Antibody Fv variants against DNA polymerase subunit beta

The target is DNA polymerase subunit beta from Bacteroidota, possibly a single domain of it: MTTKQNILATLKLHKPELLRFGVQNVGLFGSYSRNEQSSKSDIDLLIDFVPEKENFDNYMAVYDIFENIFKNEKIEVVTKNGLSPYIGPKILNEVMYV

The starting Fv, numbered sequentially along each chain: VH: EVTLKESGPALVKPTQTLTLTCTFSGFSPSTNKVLDGWIRQPPGKALEWLANILSPNSEYYNPSLKNRLTISKDTSKNQVVLTMTNMDPVDTATYYCARRPKDEEPVWGQGTMVTVSS VL: DIQMTQSPSSLSASVGDRVTITCLASEDIDKYLAWYQQKPGKAPKLLIYAADNLASGVPSRFSGSGSGTDYTLTISSLQPEDFATYYCQQYPPTRYTFGGGTKVEIK

All structures and binding effects described here are computed predictions, not laboratory measurements.

1. Heavy-chain Val34 to Leu has a negative predicted effect. In the starting design, this CDR-H1 valine only grazes target Phe56. Leucine also reaches target Met60, just as faintly, and light-chain Tyr32 gains a hydrogen bond to target Asn55. These contacts do not explain the decline. The starting design remains the current lead.

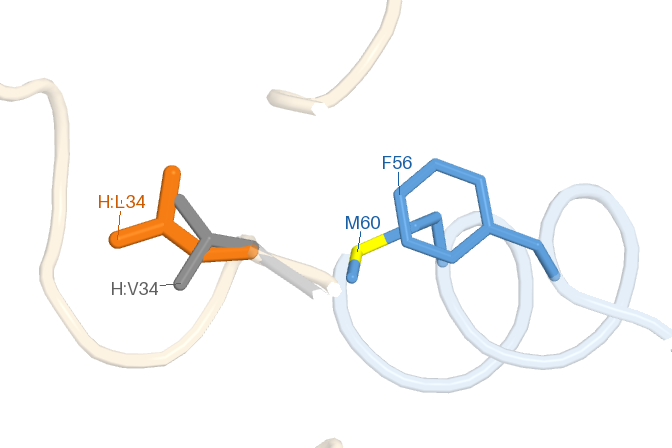
Heavy-chain Val34 to Leu, with the old side chain in gray, the new one in orange, and target Phe56 and Met60 in blue. In every panel, a dashed line is a polar contact in that particular model; only those that persist from model to model count as bonds in the text.

2. Heavy-chain Lys33 to Val with heavy-chain Leu54 to Tyr gives a far poorer predicted binder. In the current lead, Lys33 lies against target Met60 and Tyr63 and forms salt bridges with target Asp64 and Glu67, while Leu54 in CDR-H2 meets target Phe56 and Tyr59. The variant cannot be placed reliably on the target. Losing the charge or crowding the aromatic patch could each be responsible.

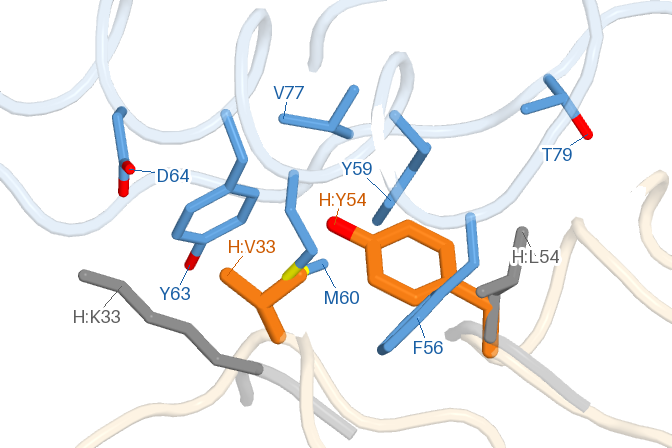
Heavy-chain Lys33 to Val and Leu54 to Tyr, overlaid on the earlier pose, with target Phe56, Tyr59, Met60, Tyr63 and Asp64.

3. For heavy-chain Lys102 to Tyr, the predicted effect is negative. This CDR-H3 lysine rests on target Met60 and pairs with target Asp64. Tyrosine keeps the methionine contact and adds target Phe56, but cannot form the salt bridge. Charge pairing appears to be worth more here than extra aromatic surface.

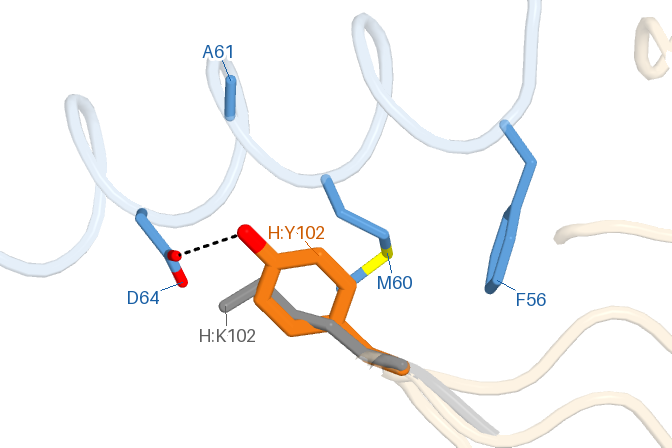
Heavy-chain Lys102 to Tyr beside target Phe56, Met60, Ala61 and Asp64.

4. Combining heavy-chain Arg100 to Ile with heavy-chain Lys102 to Tyr has a strongly negative predicted effect. The original CDR-H3 residues form salt bridges with target Asp57 and Asp64, respectively, and Arg100 also leans on target Phe56. No dependable binding arrangement emerges for the variant. Since the tyrosine alone costs less in variant 3, losing the arginine probably adds to the damage.

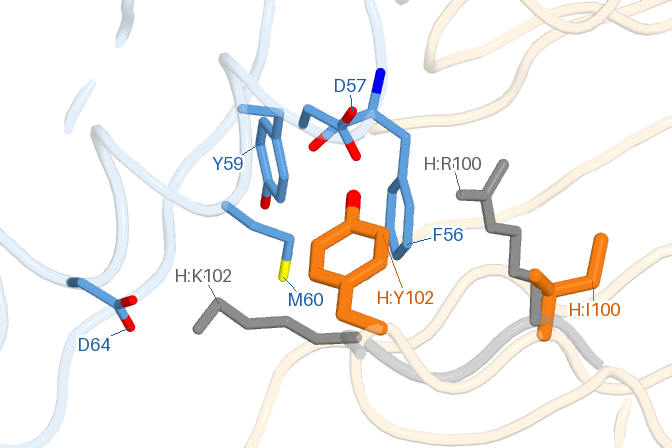
Heavy-chain Arg100 to Ile and Lys102 to Tyr, overlaid on the earlier pose, with target Phe56, Asp57, Met60 and Asp64.

5. The variant with heavy-chain Tyr60 to Phe and heavy-chain Arg100 to Tyr is a much poorer predicted binder. In CDR-H2, Tyr60 hydrogen-bonds to target Glu54 and Thr79 and sits against target Gly82. Phenylalanine lacks its hydroxyl, and the other edit removes the charge facing target Asp57. Either loss could matter, but the variant's placement is too uncertain to show new contacts.

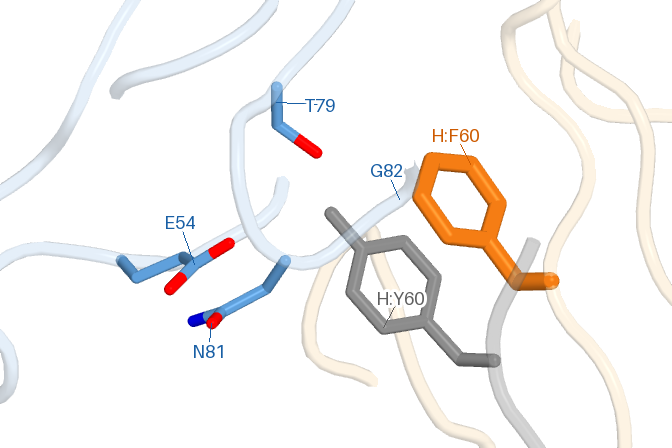
Heavy-chain Tyr60 to Phe with target Glu54, Thr79, Asn81 and Gly82.

6. Heavy-chain Pro56 to Asn and heavy-chain Ser58 to His together have a large negative predicted effect. Both sit in CDR-H2, where the proline only brushes target Glu76 and the serine hydrogen-bonds to the backbone and side chain of target Thr79. The variant has no trustworthy pose. Removing proline may loosen the loop, or histidine may fit badly in the serine's place.

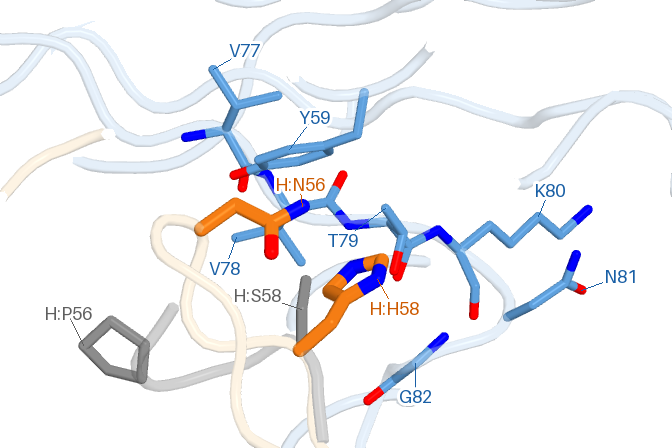
Heavy-chain Pro56 to Asn and Ser58 to His, overlaid on the earlier pose, with target Tyr59, Val77, Val78 and Thr79.

7. With heavy-chain Tyr60 to Trp and heavy-chain Lys102 to His, the Fv is a far poorer predicted binder. Tryptophan puts a larger ring without a hydroxyl where tyrosine bonds to target Glu54 and Thr79. Histidine, usually neutral, is an unlikely substitute for the lysine facing target Asp64. The modelled complex is unreliable, so both explanations remain inferences.

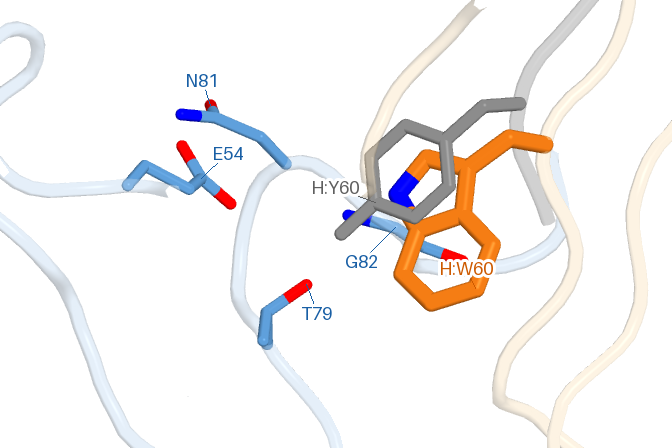
Heavy-chain Tyr60 to Trp with target Glu54, Thr79, Asn81 and Gly82.

8. Heavy-chain Leu54 to Ile has a positive predicted effect. Isoleucine sits against target Phe56 and Tyr59, as leucine does. Elsewhere, heavy-chain Tyr60 settles against target Glu54, and light-chain Tyr32 gains a hydrogen bond to target Asn55, although that bond also appears in the poorer variant 1. Branching nearer the backbone may suit this aromatic patch while keeping the same size and hydrophobicity. This variant becomes the current lead.

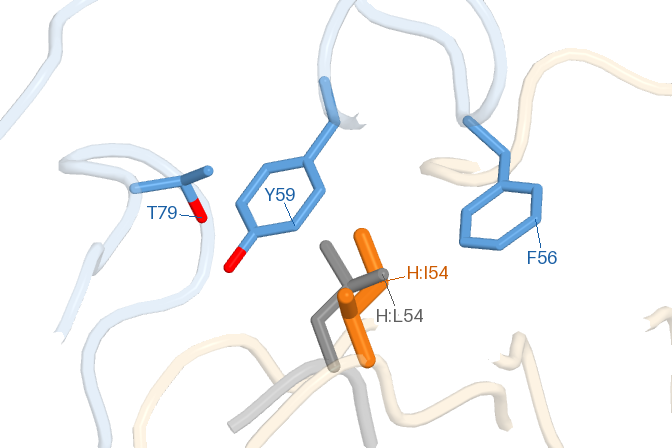
Heavy-chain Leu54 to Ile beside target Phe56, Tyr59 and Thr79.

9. Heavy-chain Asn57 to Arg with light-chain Thr94 to Ala gives a far better predicted binder. The CDR-H2 asparagine contacts target Val78 and Ile87. Arginine keeps these, reaches target Phe29 and forms salt bridges with target Asp44 and Glu76, so its long stem and charged tip seem to suit this mixed surface. In CDR-L3, alanine largely gives up threonine's contact with target Glu54. Heavy-chain Lys33 also loses its salt bridge to target Asp64. The contacts point toward the arginine, but neither edit is tested alone. Both enter the current lead.

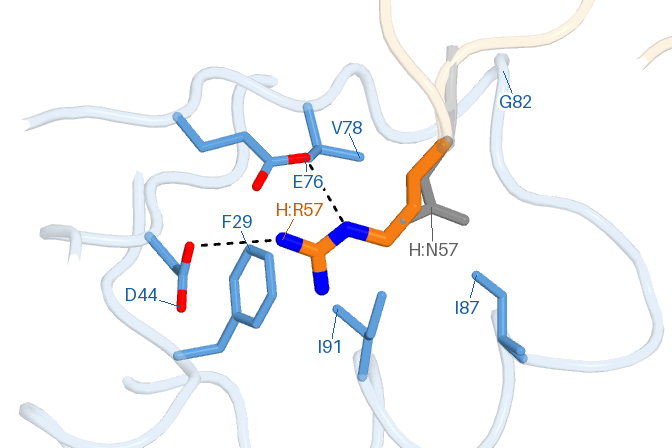
Heavy-chain Asn57 to Arg with target Phe29, Asp44, Glu76, Val78 and Ile87.

10. The predicted effect of heavy-chain Glu59 to Tyr plus light-chain Tyr32 to Leu is negative. The new CDR-H2 tyrosine retains glutamate's backbone hydrogen bond with target Gly82 and its contact with target Ser84, to which it adds a hydrogen bond. In CDR-L1, leucine still meets target Asn55, and heavy-chain Ser58 gains contact with target Val78. The contacts offer no clear reason for the decline, and neither edit is kept.

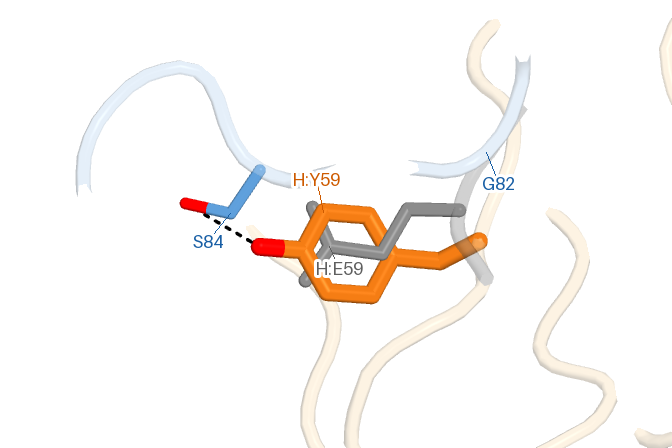
Heavy-chain Glu59 to Tyr beside target Gly82 and Ser84.

11. Heavy-chain Ser58 to Asn and light-chain Pro93 to Leu make a better predicted binder. Asparagine preserves the hydrogen bonds to target Thr79 and adds contact with target Val78. In CDR-L3, proline only skims target Glu54, whereas leucine lies against target Glu54, Asn55 and Phe56. It also makes a backbone hydrogen bond with target Glu54, plausibly using the amide hydrogen that proline lacks. Light-chain Asp30 now pairs with target Lys53, and light-chain Tyr32 hydrogen-bonds to target Asn58. Heavy-chain Arg57 leaves target Val78 and gains a backbone bond with target Ser84. The benefit cannot be divided between the edits, and both join the current lead.

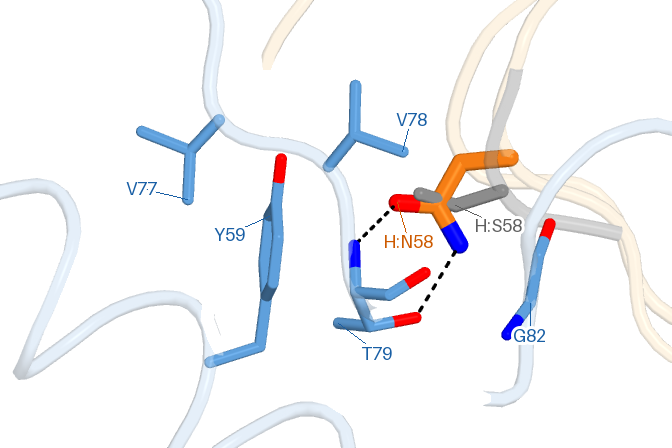
Heavy-chain Ser58 to Asn with target Tyr59, Val77, Val78, Thr79 and Gly82.

12. For heavy-chain Leu35 to Phe, the predicted effect is strongly negative. This CDR-H1 leucine rests on target Phe56, and the larger ring extends to target Tyr59 and Met60 as well. Other contacts appear, including a hydrogen bond from heavy-chain Ser55 to target Glu76. However, the salt bridges from heavy-chain Arg100 to target Asp57 and from light-chain Asp30 to target Lys53 disappear, as does the bond from light-chain Tyr32 to target Asn58. The added bulk probably shifts the interface at their expense, and leucine stays.

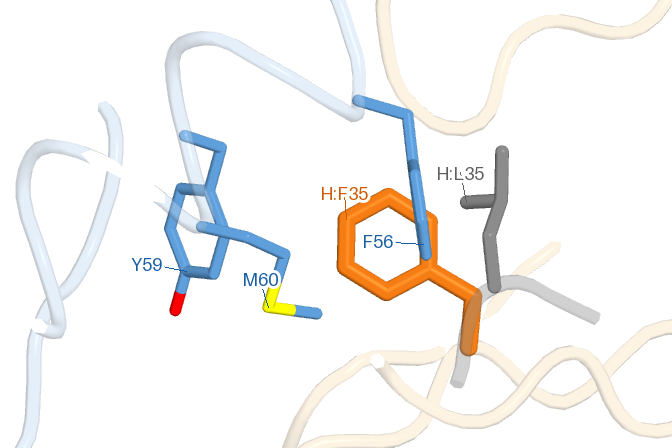
Heavy-chain Leu35 to Phe beside target Phe56, Tyr59 and Met60.

13. Heavy-chain Lys33 to His with heavy-chain Arg100 to Lys leaves predicted binding about the same. Histidine stays against target Met60 and Tyr63 but loses the salt bridge to target Glu67, which suggests that this bridge is dispensable. The new lysine reproduces arginine's contact with target Phe56 and its pairing with target Asp57, so either long cation seems to serve. The current lead is unchanged.

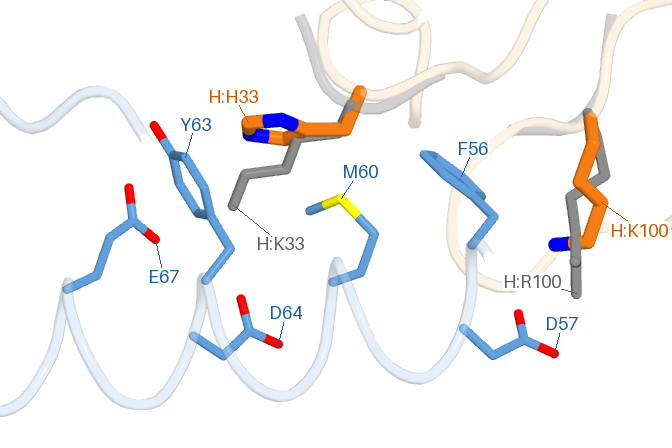
Heavy-chain Lys33 to His and Arg100 to Lys with target Phe56, Asp57, Met60, Tyr63 and Glu67.

14. Heavy-chain Val34 to Glu has an essentially neutral predicted effect. Like valine, glutamate makes only glancing contact with target Phe56. A marginal role at the interface could explain why a charge is tolerated, though not why leucine fares worse in variant 1. Valine is retained.

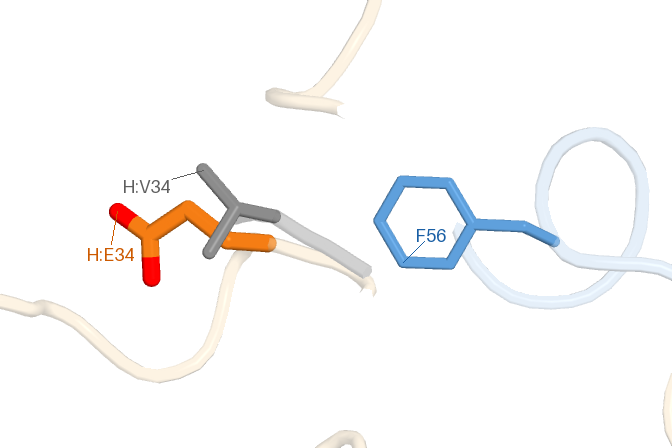
Heavy-chain Val34 to Glu near target Phe56.

15. The variant with heavy-chain Leu35 to Ile and heavy-chain Arg57 to Tyr is a poorer predicted binder. Isoleucine still touches target Phe56. Tyrosine keeps the backbone bond with target Ser84 and lies among target Phe29, Val78, Ile87 and Ile91, but forfeits the salt bridges to target Asp44 and Glu76. Light-chain Asp30 loses its pairing with target Lys53, while light-chain Tyr32 gains a hydrogen bond to target Asn55. This variant alone cannot show which edit is costly, and neither is carried forward.

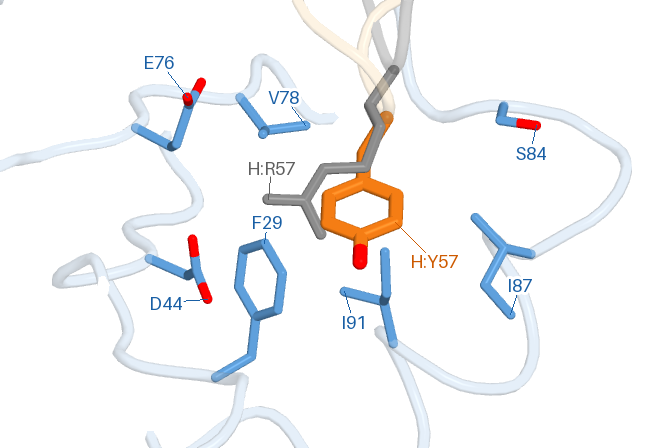
Heavy-chain Arg57 to Tyr with target Phe29, Asp44, Glu76, Val78, Ser84, Ile87 and Ile91.

16. Heavy-chain Lys33 to Arg plus light-chain Tyr32 to Glu has no clear predicted effect. Arginine keeps target Met60 and Glu67, adds a salt bridge to target Asp64 and loses contact with target Tyr63. Glutamate stays against target Asn55, but drops the hydrogen bond to target Asn58 and brings a negative charge close to target Asp57. A gain and a loss may cancel, or both edits may matter little. Neither is adopted.

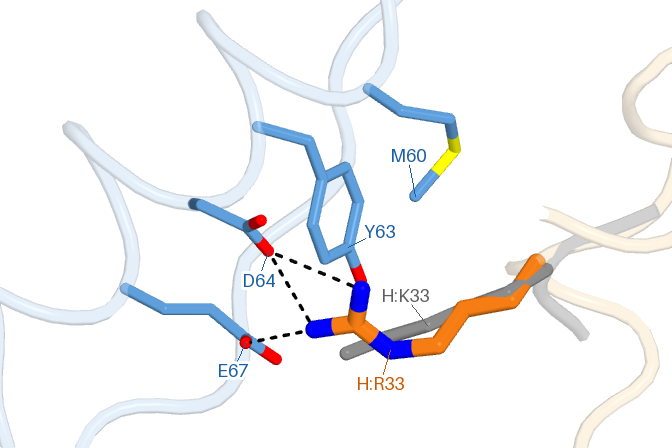
Heavy-chain Lys33 to Arg beside target Met60, Tyr63, Asp64 and Glu67.

17. With light-chain Asp28 to Ser and light-chain Ile29 to Thr, predicted binding is about unchanged. Both CDR-L1 positions make only faint contact with target Glu52, before and after the edits. They probably lie too far out on the rim for these substitutions to matter, and the current lead stands.

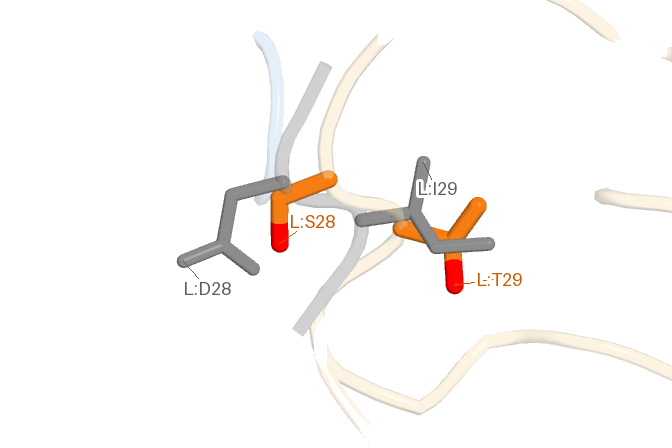
Light-chain Asp28 to Ser and Ile29 to Thr, with no target residue near enough to be drawn.

18. Heavy-chain Arg57 to Tyr, this time alone, has a roughly neutral predicted effect. Tyrosine retains the backbone bond with target Ser84 and the contact with target Ile87, but loses target Phe29 and the salt bridges to target Asp44 and Glu76. Heavy-chain Asn58 settles against target Thr79. The arginine's charge therefore seems unnecessary in this setting, and the decline in variant 15 more likely comes from heavy-chain Leu35 to Ile, alone or in combination. Arginine stays.

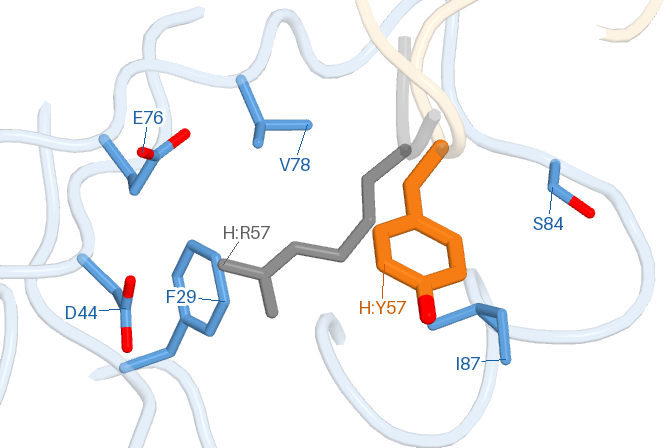
Heavy-chain Arg57 to Tyr with target Phe29, Asp44, Glu76, Val78, Ser84 and Ile87.

The best design overall is variant 11, a far better predicted binder than the starting Fv, with a confidently modelled interface. It carries heavy-chain Leu54 to Ile, Asn57 to Arg and Ser58 to Asn, together with light-chain Pro93 to Leu and Thr94 to Ala.

Its sequence: VH: EVTLKESGPALVKPTQTLTLTCTFSGFSPSTNKVLDGWIRQPPGKALEWLANIISPRNEYYNPSLKNRLTISKDTSKNQVVLTMTNMDPVDTATYYCARRPKDEEPVWGQGTMVTVSS VL: DIQMTQSPSSLSASVGDRVTITCLASEDIDKYLAWYQQKPGKAPKLLIYAADNLASGVPSRFSGSGSGTDYTLTISSLQPEDFATYYCQQYPLARYTFGGGTKVEIK

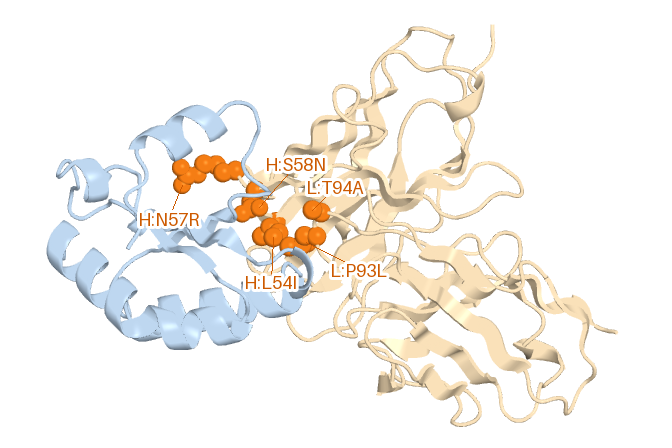
The whole final complex, with the target in pale blue, the binder in pale orange and the side chains that differ from the start as orange spheres.

The predictions favor closely fitted aliphatic side chains around target Phe56 and Tyr59: leucine at heavy-chain 35, isoleucine at heavy-chain 54 and, on the evidence of a paired edit, leucine at light-chain 93. Along the same target helix, they favor long, positive side chains facing Asp57 and Asp64, namely arginine or lysine at heavy-chain 100 and lysine at heavy-chain 102. Heavy-chain 33, over target Met60, appears more flexible, accepting histidine or arginine for lysine in the combinations tried.

Along target Val78 to Ile87, the favored designs combine backbone hydrogen bonds from CDR-H2 with a large side chain at heavy-chain 57, where arginine and tyrosine do about equally well. They have a compact polar residue such as asparagine at heavy-chain 58 to bond with target Thr79. They also keep heavy-chain Tyr60 between target Glu54 and Thr79, although its replacements are tested only alongside other edits.

The predictions argue against aromatic bulk at heavy-chain 35, and probably against isoleucine there, as well as against leucine at heavy-chain 34 and uncharged replacements for the CDR-H3 cations. On this target, extra nonpolar contact is not expected to help when it costs the salt bridges to target Asp57 or Asp64 from CDR-H3.